# Fitting a nanobody to a carrier domain, one side chain at a time

An arginine projects from a helix of our target, a carrier domain-containing protein, placing a positive charge among glutamates and exposed isoleucines. Here we compare a series of nanobody variants against that mixed surface. Nobody has measured their binding: every structure and outcome below is a computer prediction.

Target sequence: MTRDEIQKAIIAIFADQFEIDNPGLEDDLREVHEFDSIDAIELLREIEILLGAQLSRDEKKAAMEIRTINQIVDYVVGLDARRRSED

Starting nanobody: QVQLVESGGGLVQPGGSLRLSCAASGFTLSNYDMTWVRQAPGKGPEWIAVIFDDGEIVRTDSTKGRFTISRDNAKNTLYLQMTSLKPEDTALYYCAKVQRPRGGRYYRGPGTQVTVSS

Computed backbone of the complex, before any changes:
């Protein structure tokens, strides 16, 4: 997937799953949108669905420190690239 | 009717230990990601640990390995073993079932209070 495709998918997850429409890409999600740590765990499941693959323990832990849409998109770009390189 | 009921909190001195329990009913606990979260007065919720449905565990670094999540599938119960407790651990501790109904918030219990004080 391209970065733009991943960004659009992440924004759609936020609208559909979390009812957060058009978040700013650099918004601190916790402070601006009340996106908490439990929401972040739920987002991990949506990312697994998006990529069609399970995340490793270390990958899941890294996600818990993310605060912005741009950071989520960069994180998923890295996950997608790793999955393609392992094929 | 999903229900989560936490217990095992209380007043404890610094350096003490507690084991929190979260009894689940209305669903099979091991089919879902389960987490412990705490909320101190005047602060937002702080995630402590998650046990995923496959049994994999991820913990926050902020507790420095002092807190351990576990589950007993036969009893449908989630646990948090806390050791070397400090006053800054004083908070309401609650468990949550991460996968919630579409469009809603996660499902959590009412919590159990842990107070660490001399």
């Amino acid at each position: 997937m391209t970065r733009d495709e991943i960004q659009k998918a992440i924004i759609a997850i936020f609208a559909d799953q979390f009812e957060i429409d058009n978040p700013g890409l650099e918004d601190d999600l916790r402070e601006v949108h009340e996106f908490d740590s439990i929401d972040a765990i739920e987002l991990l499941r949506e990312i697994e669905i998006l990529l069609g693959a399970q995340l490793s323990r270390d990958e899941k832990k890294a996600a818990m420190e993310i605060r912005t849409i741009n950071q989520i998109v960069d994180y998923v770009v890295g996950l997608d690239a790793r999955r393609r390189s392992e094929d | 009717q999903v229900q989560l009921v936490e217990s095992g909190g209380g007043l404890v001195q610094p350096g003490g230990s507690l084991r929190l329990s979260c009894a689940a009913s209305g669903f099979t606990l091991s089919n879902y990601d389960m987490t412990w979260v705490r909320q101190a007065p005047g602060k937002g919720p702080e995630w402590i640990a998650v046990i995923f449905d496959d049994g994999e565990i991820v913990r926050t670094d902020s507790t420095k390995g002092r807190f351990t999540i576990s589950r007993d599938n036969a009893k449908n119960t989630l646990y948090l073993q806390m050791t070397s407790l400090k006053p800054e651990d004083t908070a309401l501790y609650y468990c949550a079932k991460v996968q919630r109904p579409r469009g809603g918030r996660y499902y959590r219990g009412p919590g159990t209070q842990v107070t660490v004080s001399s």

Numbering runs sequentially along each chain and follows no antibody scheme. Each step makes substitutions in the incumbent, the best nanobody so far, and is judged against it.

## 1. E56S

In CDR2, E56 forms a salt bridge with target K60, rests against target R57 and hydrogen-bonds to its backbone. What's the likely effect of E56S?

Likely no real change, so the starting design stays. Serine hydrogen-bonds to target K60 while the binder's D54 takes over the salt bridge, which may explain the tolerance.

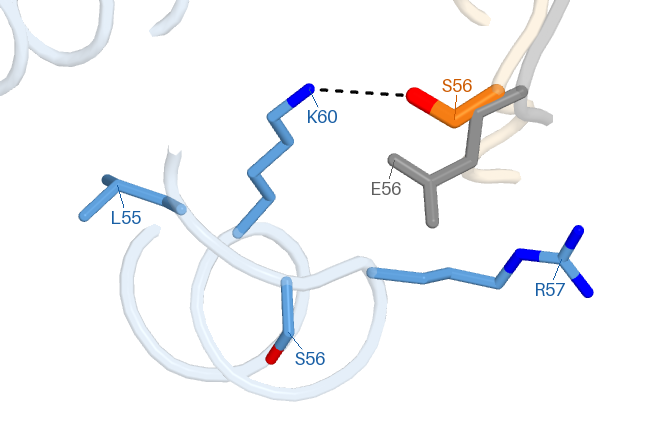
E56S, with the old side chain in gray, the new one in orange and target residues, including R57 and K60, in blue. Here and below, any dashes link polar atoms that lie close in one sampled model; the description keeps to bonds found in a majority of the models.

## 2. V98S

V98 in CDR3 lies against target I38, I41 and E42. Does V98S tend to improve or spoil binding?

It seems to do neither in the model, and valine stays. Serine only grazes target E42, and the binder's R100 loses its salt bridges to target D39 and E42. Those contacts appear dispensable in this design.

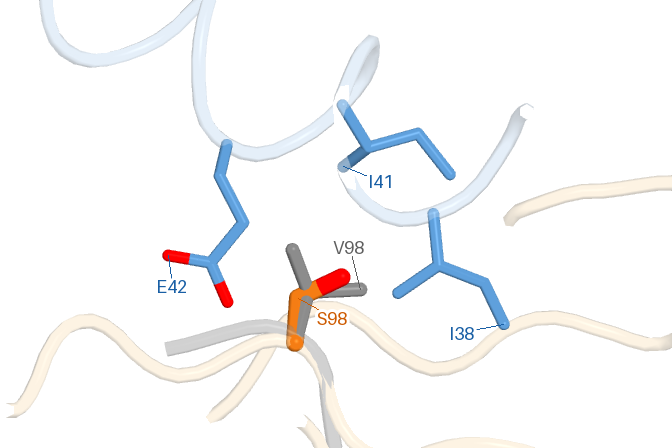
V98S beside target I38, I41 and E42.

## 3. T35I

T35 in CDR1 touches target I38 and I41. In which direction does T35I push binding?

Sharply upward, by prediction, making this the incumbent. Isoleucine contacts target I38, while the binder's D33 and F52 settle against target I41. Replacing a hydroxyl with hydrocarbon probably suits this greasy patch, where a polar group would shed water for little return.

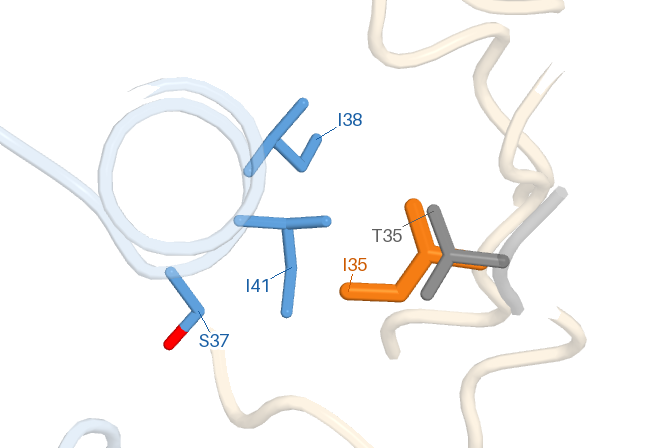
T35I beside target S37, I38 and I41.

## 4. V58I

V58 in CDR2 leans on target R57 and K61. Does V58I move affinity up or down?

Up, the model says, and I58 is carried forward. It keeps the same partners, and the binder's P45 regains a backbone hydrogen bond to target R30. Arginine and lysine have long hydrocarbon stems, which the extra carbon may fit more snugly.

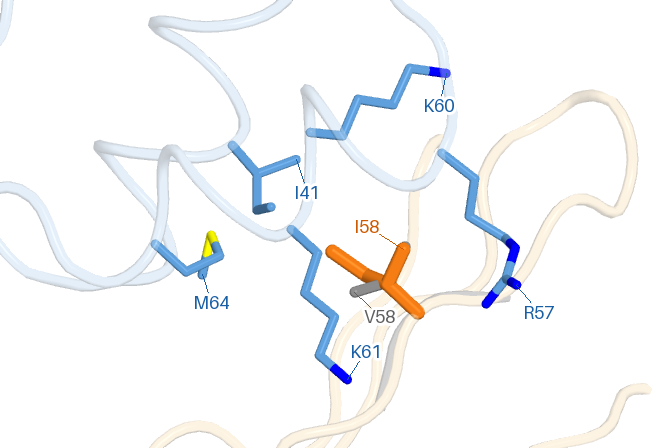
V58I among target R57, K60, K61 and M64.

## 5. F52E

F52 in CDR2 spans target I41 and K60. Is F52E harmful or helpful?

Very harmful, according to the prediction, so phenylalanine stays. Glutamate makes a salt bridge with target K60, but both it and the binder's D33 are out of contact with target I41. The charge pair seems a poor trade for nonpolar packing.

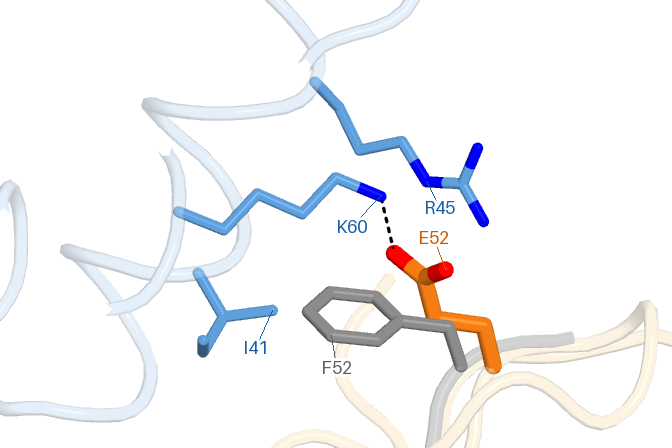
F52E near target I41, R45 and K60.

## 6. V98K

The binder's V98 now touches target I41 and E42. What should we expect from V98K?

A large loss in predicted binding, and the incumbent stands. Lysine reaches target D39 for a salt bridge and lies along target I38 and E42, but leaves I41. Since serine is tolerated earlier, the trouble is more plausibly length or charge than the absence of valine.

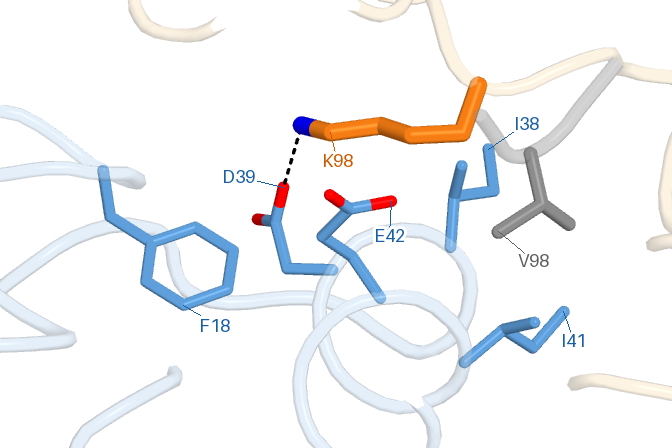
V98K among target I38, D39, I41 and E42.

## 7. D53Y

D53 in CDR2 forms a salt bridge with target R45, the arginine on the helix. Will D53Y improve binding or spoil it?

It is predicted to spoil it, so aspartate remains. Tyrosine rests against target R45 but cannot balance its charge, which is the likely cost. Farther away, CDR3 also loses a backbone hydrogen bond to target Q17.

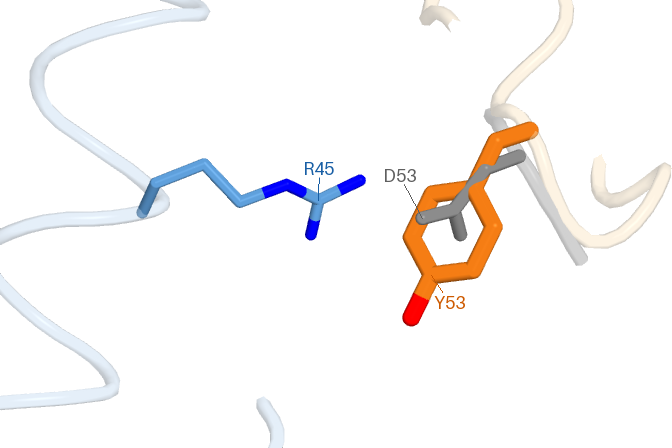
D53Y next to target R45.

## 8. I57D

The binder's I57, in CDR2, only brushes target R57. Which way does I57D send binding?

Downward in the model, and it is dropped. D57 makes a backbone hydrogen bond to target R57, so local contacts don't explain the decline. The binder's V37 and A96 both lose touch with target I38, suggesting an indirect effect.

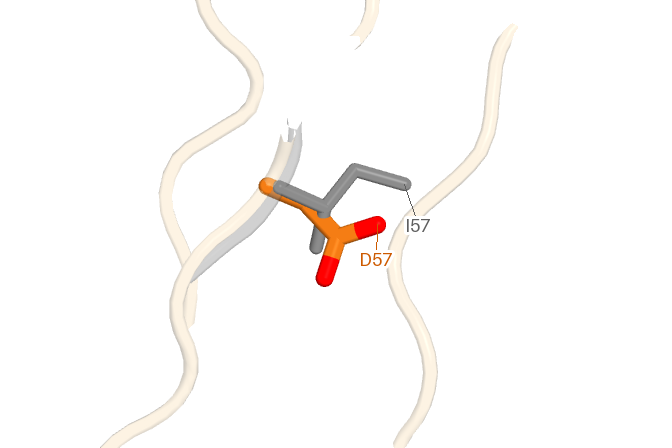
I57D, with no target residue near enough to be drawn.

## 9. I58R

The binder's I58 nestles against target R57 and K61. Does I58R raise or lower affinity?

It lowers predicted affinity steeply, and isoleucine stays. The variant cannot be placed reliably on the target, leaving no new contacts to interpret. A reasonable guess is that a long, positive side chain is unwelcome among target R57, K60 and K61.

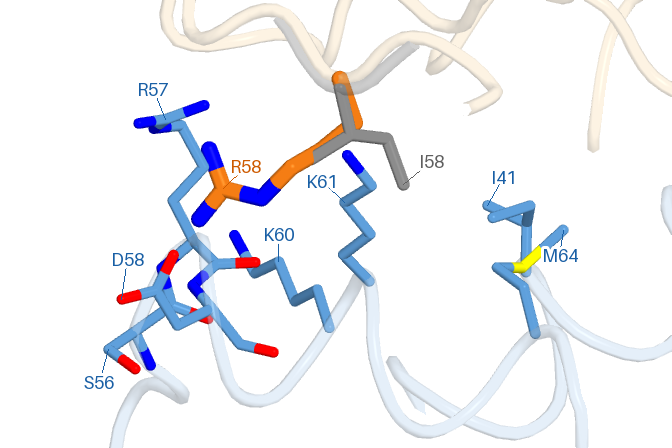
I58R laid onto the earlier design's pose, near target R57, K60, K61 and M64.

## 10. E56Y and Y106H

The binder's E56 touches target R57 and pairs with target K60. Y106 in CDR3 contacts target I38 and hydrogen-bonds to target D36. Do E56Y and Y106H together help or harm?

They do considerable harm in the prediction, and neither is kept. Y56 still touches target R57 but has no bond to K60, while H106 contacts target I38 and hydrogen-bonds to D39. The lost polar contacts may matter, though neither substitution can be blamed individually.

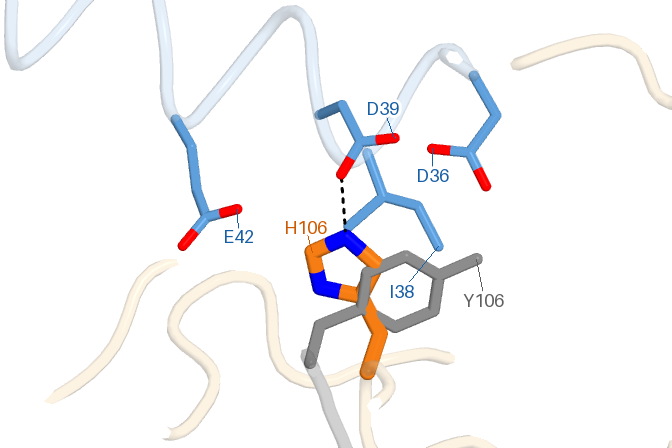
Y106H beside target D36, I38, D39 and E42.

## 11. V50F and V98R

V50 in CDR2 sits on target I41, and the binder's V98 on target I41 and E42. What's the likely effect of V50F with V98R?

Likely a severe loss: the model finds no trustworthy arrangement for the complex, and both valines stay. The larger side chains may crowd the helix. That would fit the V98K result, but V50F's share is unknown.

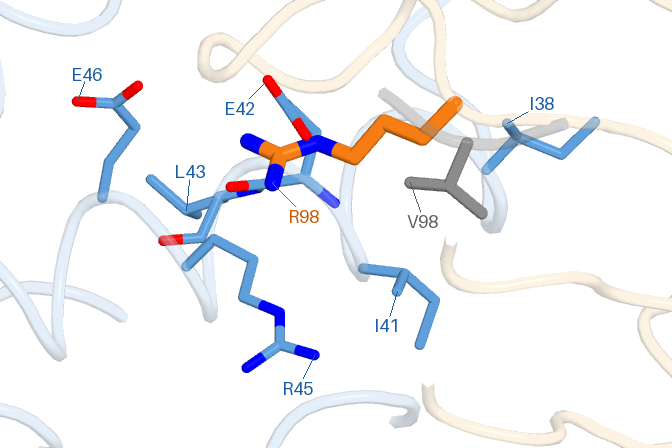
V98R laid onto the earlier design's pose, near target I38, I41, E42 and R45.

## 12. R59K and Y106S

R59 in CDR2 makes a backbone hydrogen bond to target K61, while the binder's Y106 meets target D36 and I38. Do R59K and Y106S tend to improve or spoil binding?

They improve predicted binding, and both join the incumbent. K59 keeps the backbone bond, S106 hydrogen-bonds to target E42, and the binder's P101 comes to rest on target R45 and E46. A smaller residue at 106 may let CDR3 settle differently, although the credit belongs to the pair.

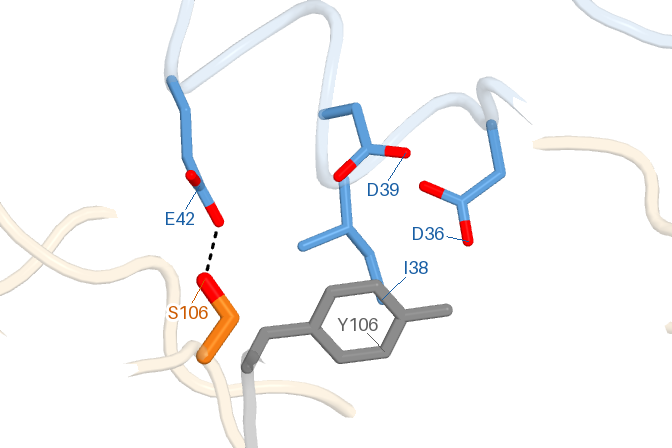
Y106S beside target D36, I38, D39 and E42.

## 13. I35T

The binder's I35 now contacts target S37 and I41. In which direction does the reversal I35T push binding?

Downward, as computed, so isoleucine is retained. Threonine keeps target I41 but loses S37, and the binder's D33 slips off target I41. Together with step 3, this suggests a preference for the larger, nonpolar side chain in both settings.

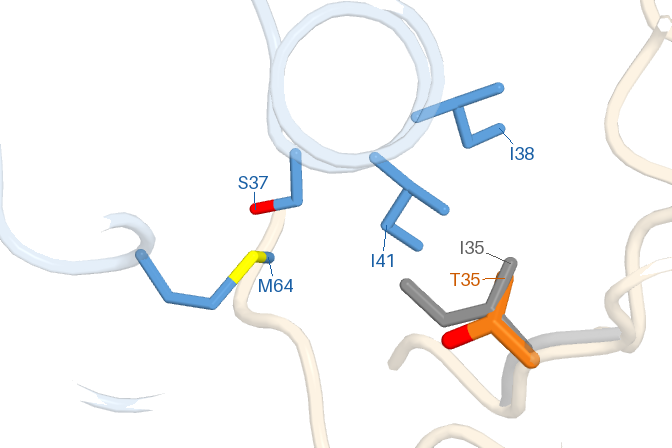
I35T near target S37, I38, I41 and M64.

## 14. F52Y

The binder's F52 now lies against target K60. Does F52Y push affinity up or down?

Far down in the prediction, and it is set aside. Tyrosine touches target I41 and K60, yet the binder's D33 and I35 both lose target I41, and its K59 loses the bond to target K61. Accommodating the hydroxyl may disturb the neighbors. Like glutamate, tyrosine adds polarity where it seems unwelcome.

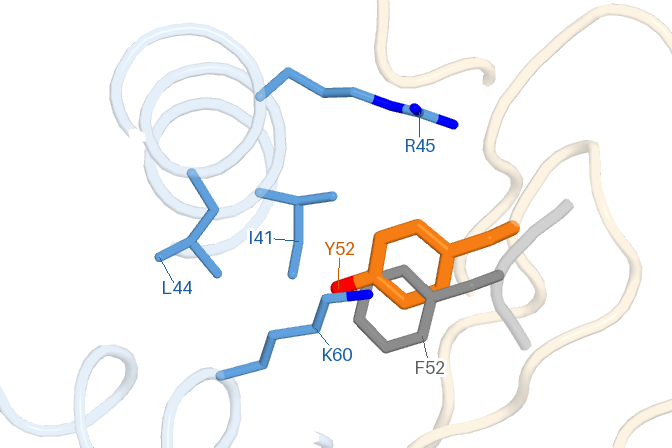
F52Y among target I41, L44, R45 and K60.

## 15. P101Y and S106Y

In CDR3, P101 covers target R45, E46 and I49, and S106 hydrogen-bonds to target E42. Is P101Y with S106Y harmful or helpful?

Very harmful, going by the model, and the incumbent holds. Y106 recovers its old contacts with target D36 and I38, but Y101 leaves the proline's patch and merely skims target Q17. Losing that patch is a plausible cause, though the two substitutions are not separated.

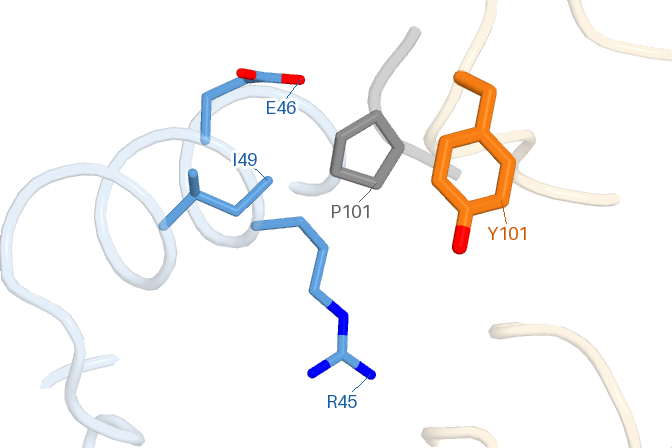
P101Y with target R45, E46 and I49.

## 16. A96M

A96, at the base of CDR3, touches target I38. What is A96M likely to do?

It brings a large computed loss in binding, so alanine stays. Methionine still meets target I38, but the binder's I35 loses target I41 and its P101 loses target I49. The added bulk may wedge the surfaces apart.

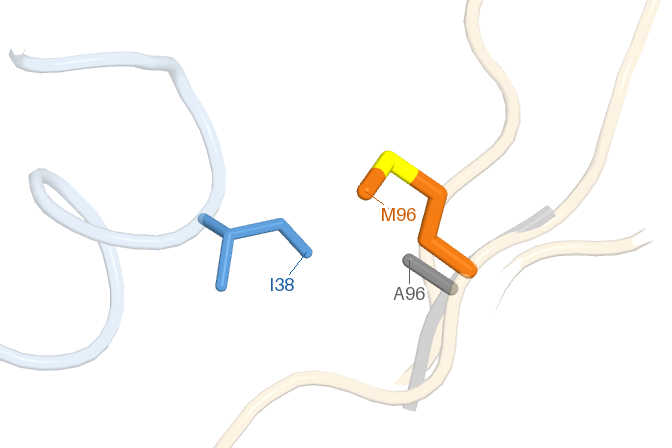
A96M next to target I38.

## 17. D33Y

D33 in CDR1 touches target I41 and forms a salt bridge with target R45. Would D33Y improve or spoil binding?

It is expected to spoil it badly, and aspartate remains. Tyrosine contacts both residues and even hydrogen-bonds to the arginine, but the salt bridge is gone. The binder's R100 also ends up near target R45, so attraction may have given way to repulsion.

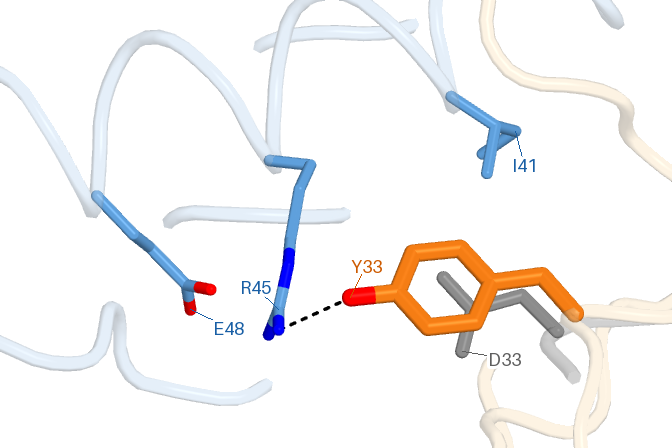
D33Y near target I41, R45 and E48.

## 18. D33M and P101I

The binder's D33 meets target I41 and R45, while its P101 rests on target R45, E46 and I49. Which way do D33M and P101I push binding?

Steeply downward in the model, and neither is kept. Methionine touches target I41 and R45 without offering a charge, and isoleucine makes only glancing contact with target Q17. The missing salt bridge, the lost proline contacts or both could be responsible.

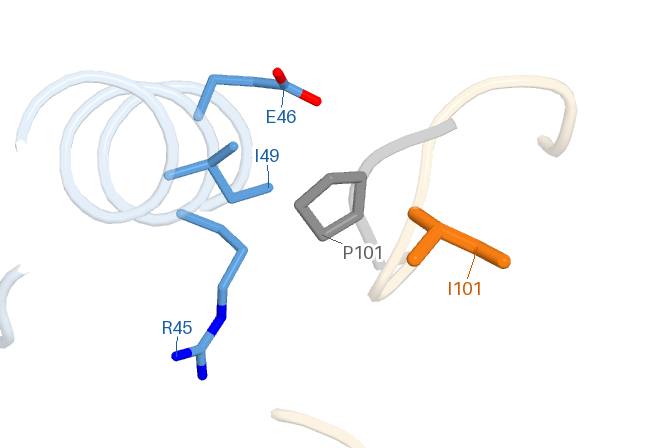
P101I with target R45, E46 and I49.

## The resulting design

The best variant carries T35I, V58I, R59K and Y106S. It ranks far above the start in predicted binding, and its interface is modelled with confidence.

Final nanobody: QVQLVESGGGLVQPGGSLRLSCAASGFTLSNYDMIWVRQAPGKGPEWIAVIFDDGEIIKTDSTKGRFTISRDNAKNTLYLQMTSLKPEDTALYYCAKVQRPRGGRSYRGPGTQVTVSS

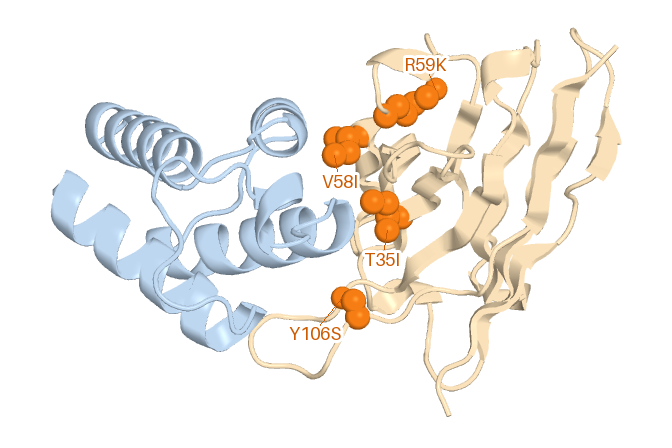
The whole final complex, with the target in pale blue, the binder in pale orange and side chains that differ from the start as orange spheres.

## What this target wants

Around target I38 and I41, the predictions favor closely fitted nonpolar side chains: isoleucine at binder position 35, alanine at 96 and something compact at 98, where valine and serine fare similarly. V50 also sits here, though it is never varied alone.

At target R45, they favor negative charge from the binder's D33 and D53, with P101 alongside. The basic stretch of target R57, K60 and K61 behaves differently, preferring phenylalanine at binder position 52 and isoleucine at 58, probably against its hydrocarbon stems. Nearby, binder position 56 accepts glutamate or serine, and 57 does better with isoleucine than aspartate. The binder's K59 and S106 are favored as a pair.

The predictions argue against long, positive side chains at binder positions 58 and 98, extra bulk at 96, added polarity at 52 and removal of either aspartate facing target R45. They also give little reason to chase a new salt bridge at the expense of fit, since F52E and V98K each make one and still rank far lower.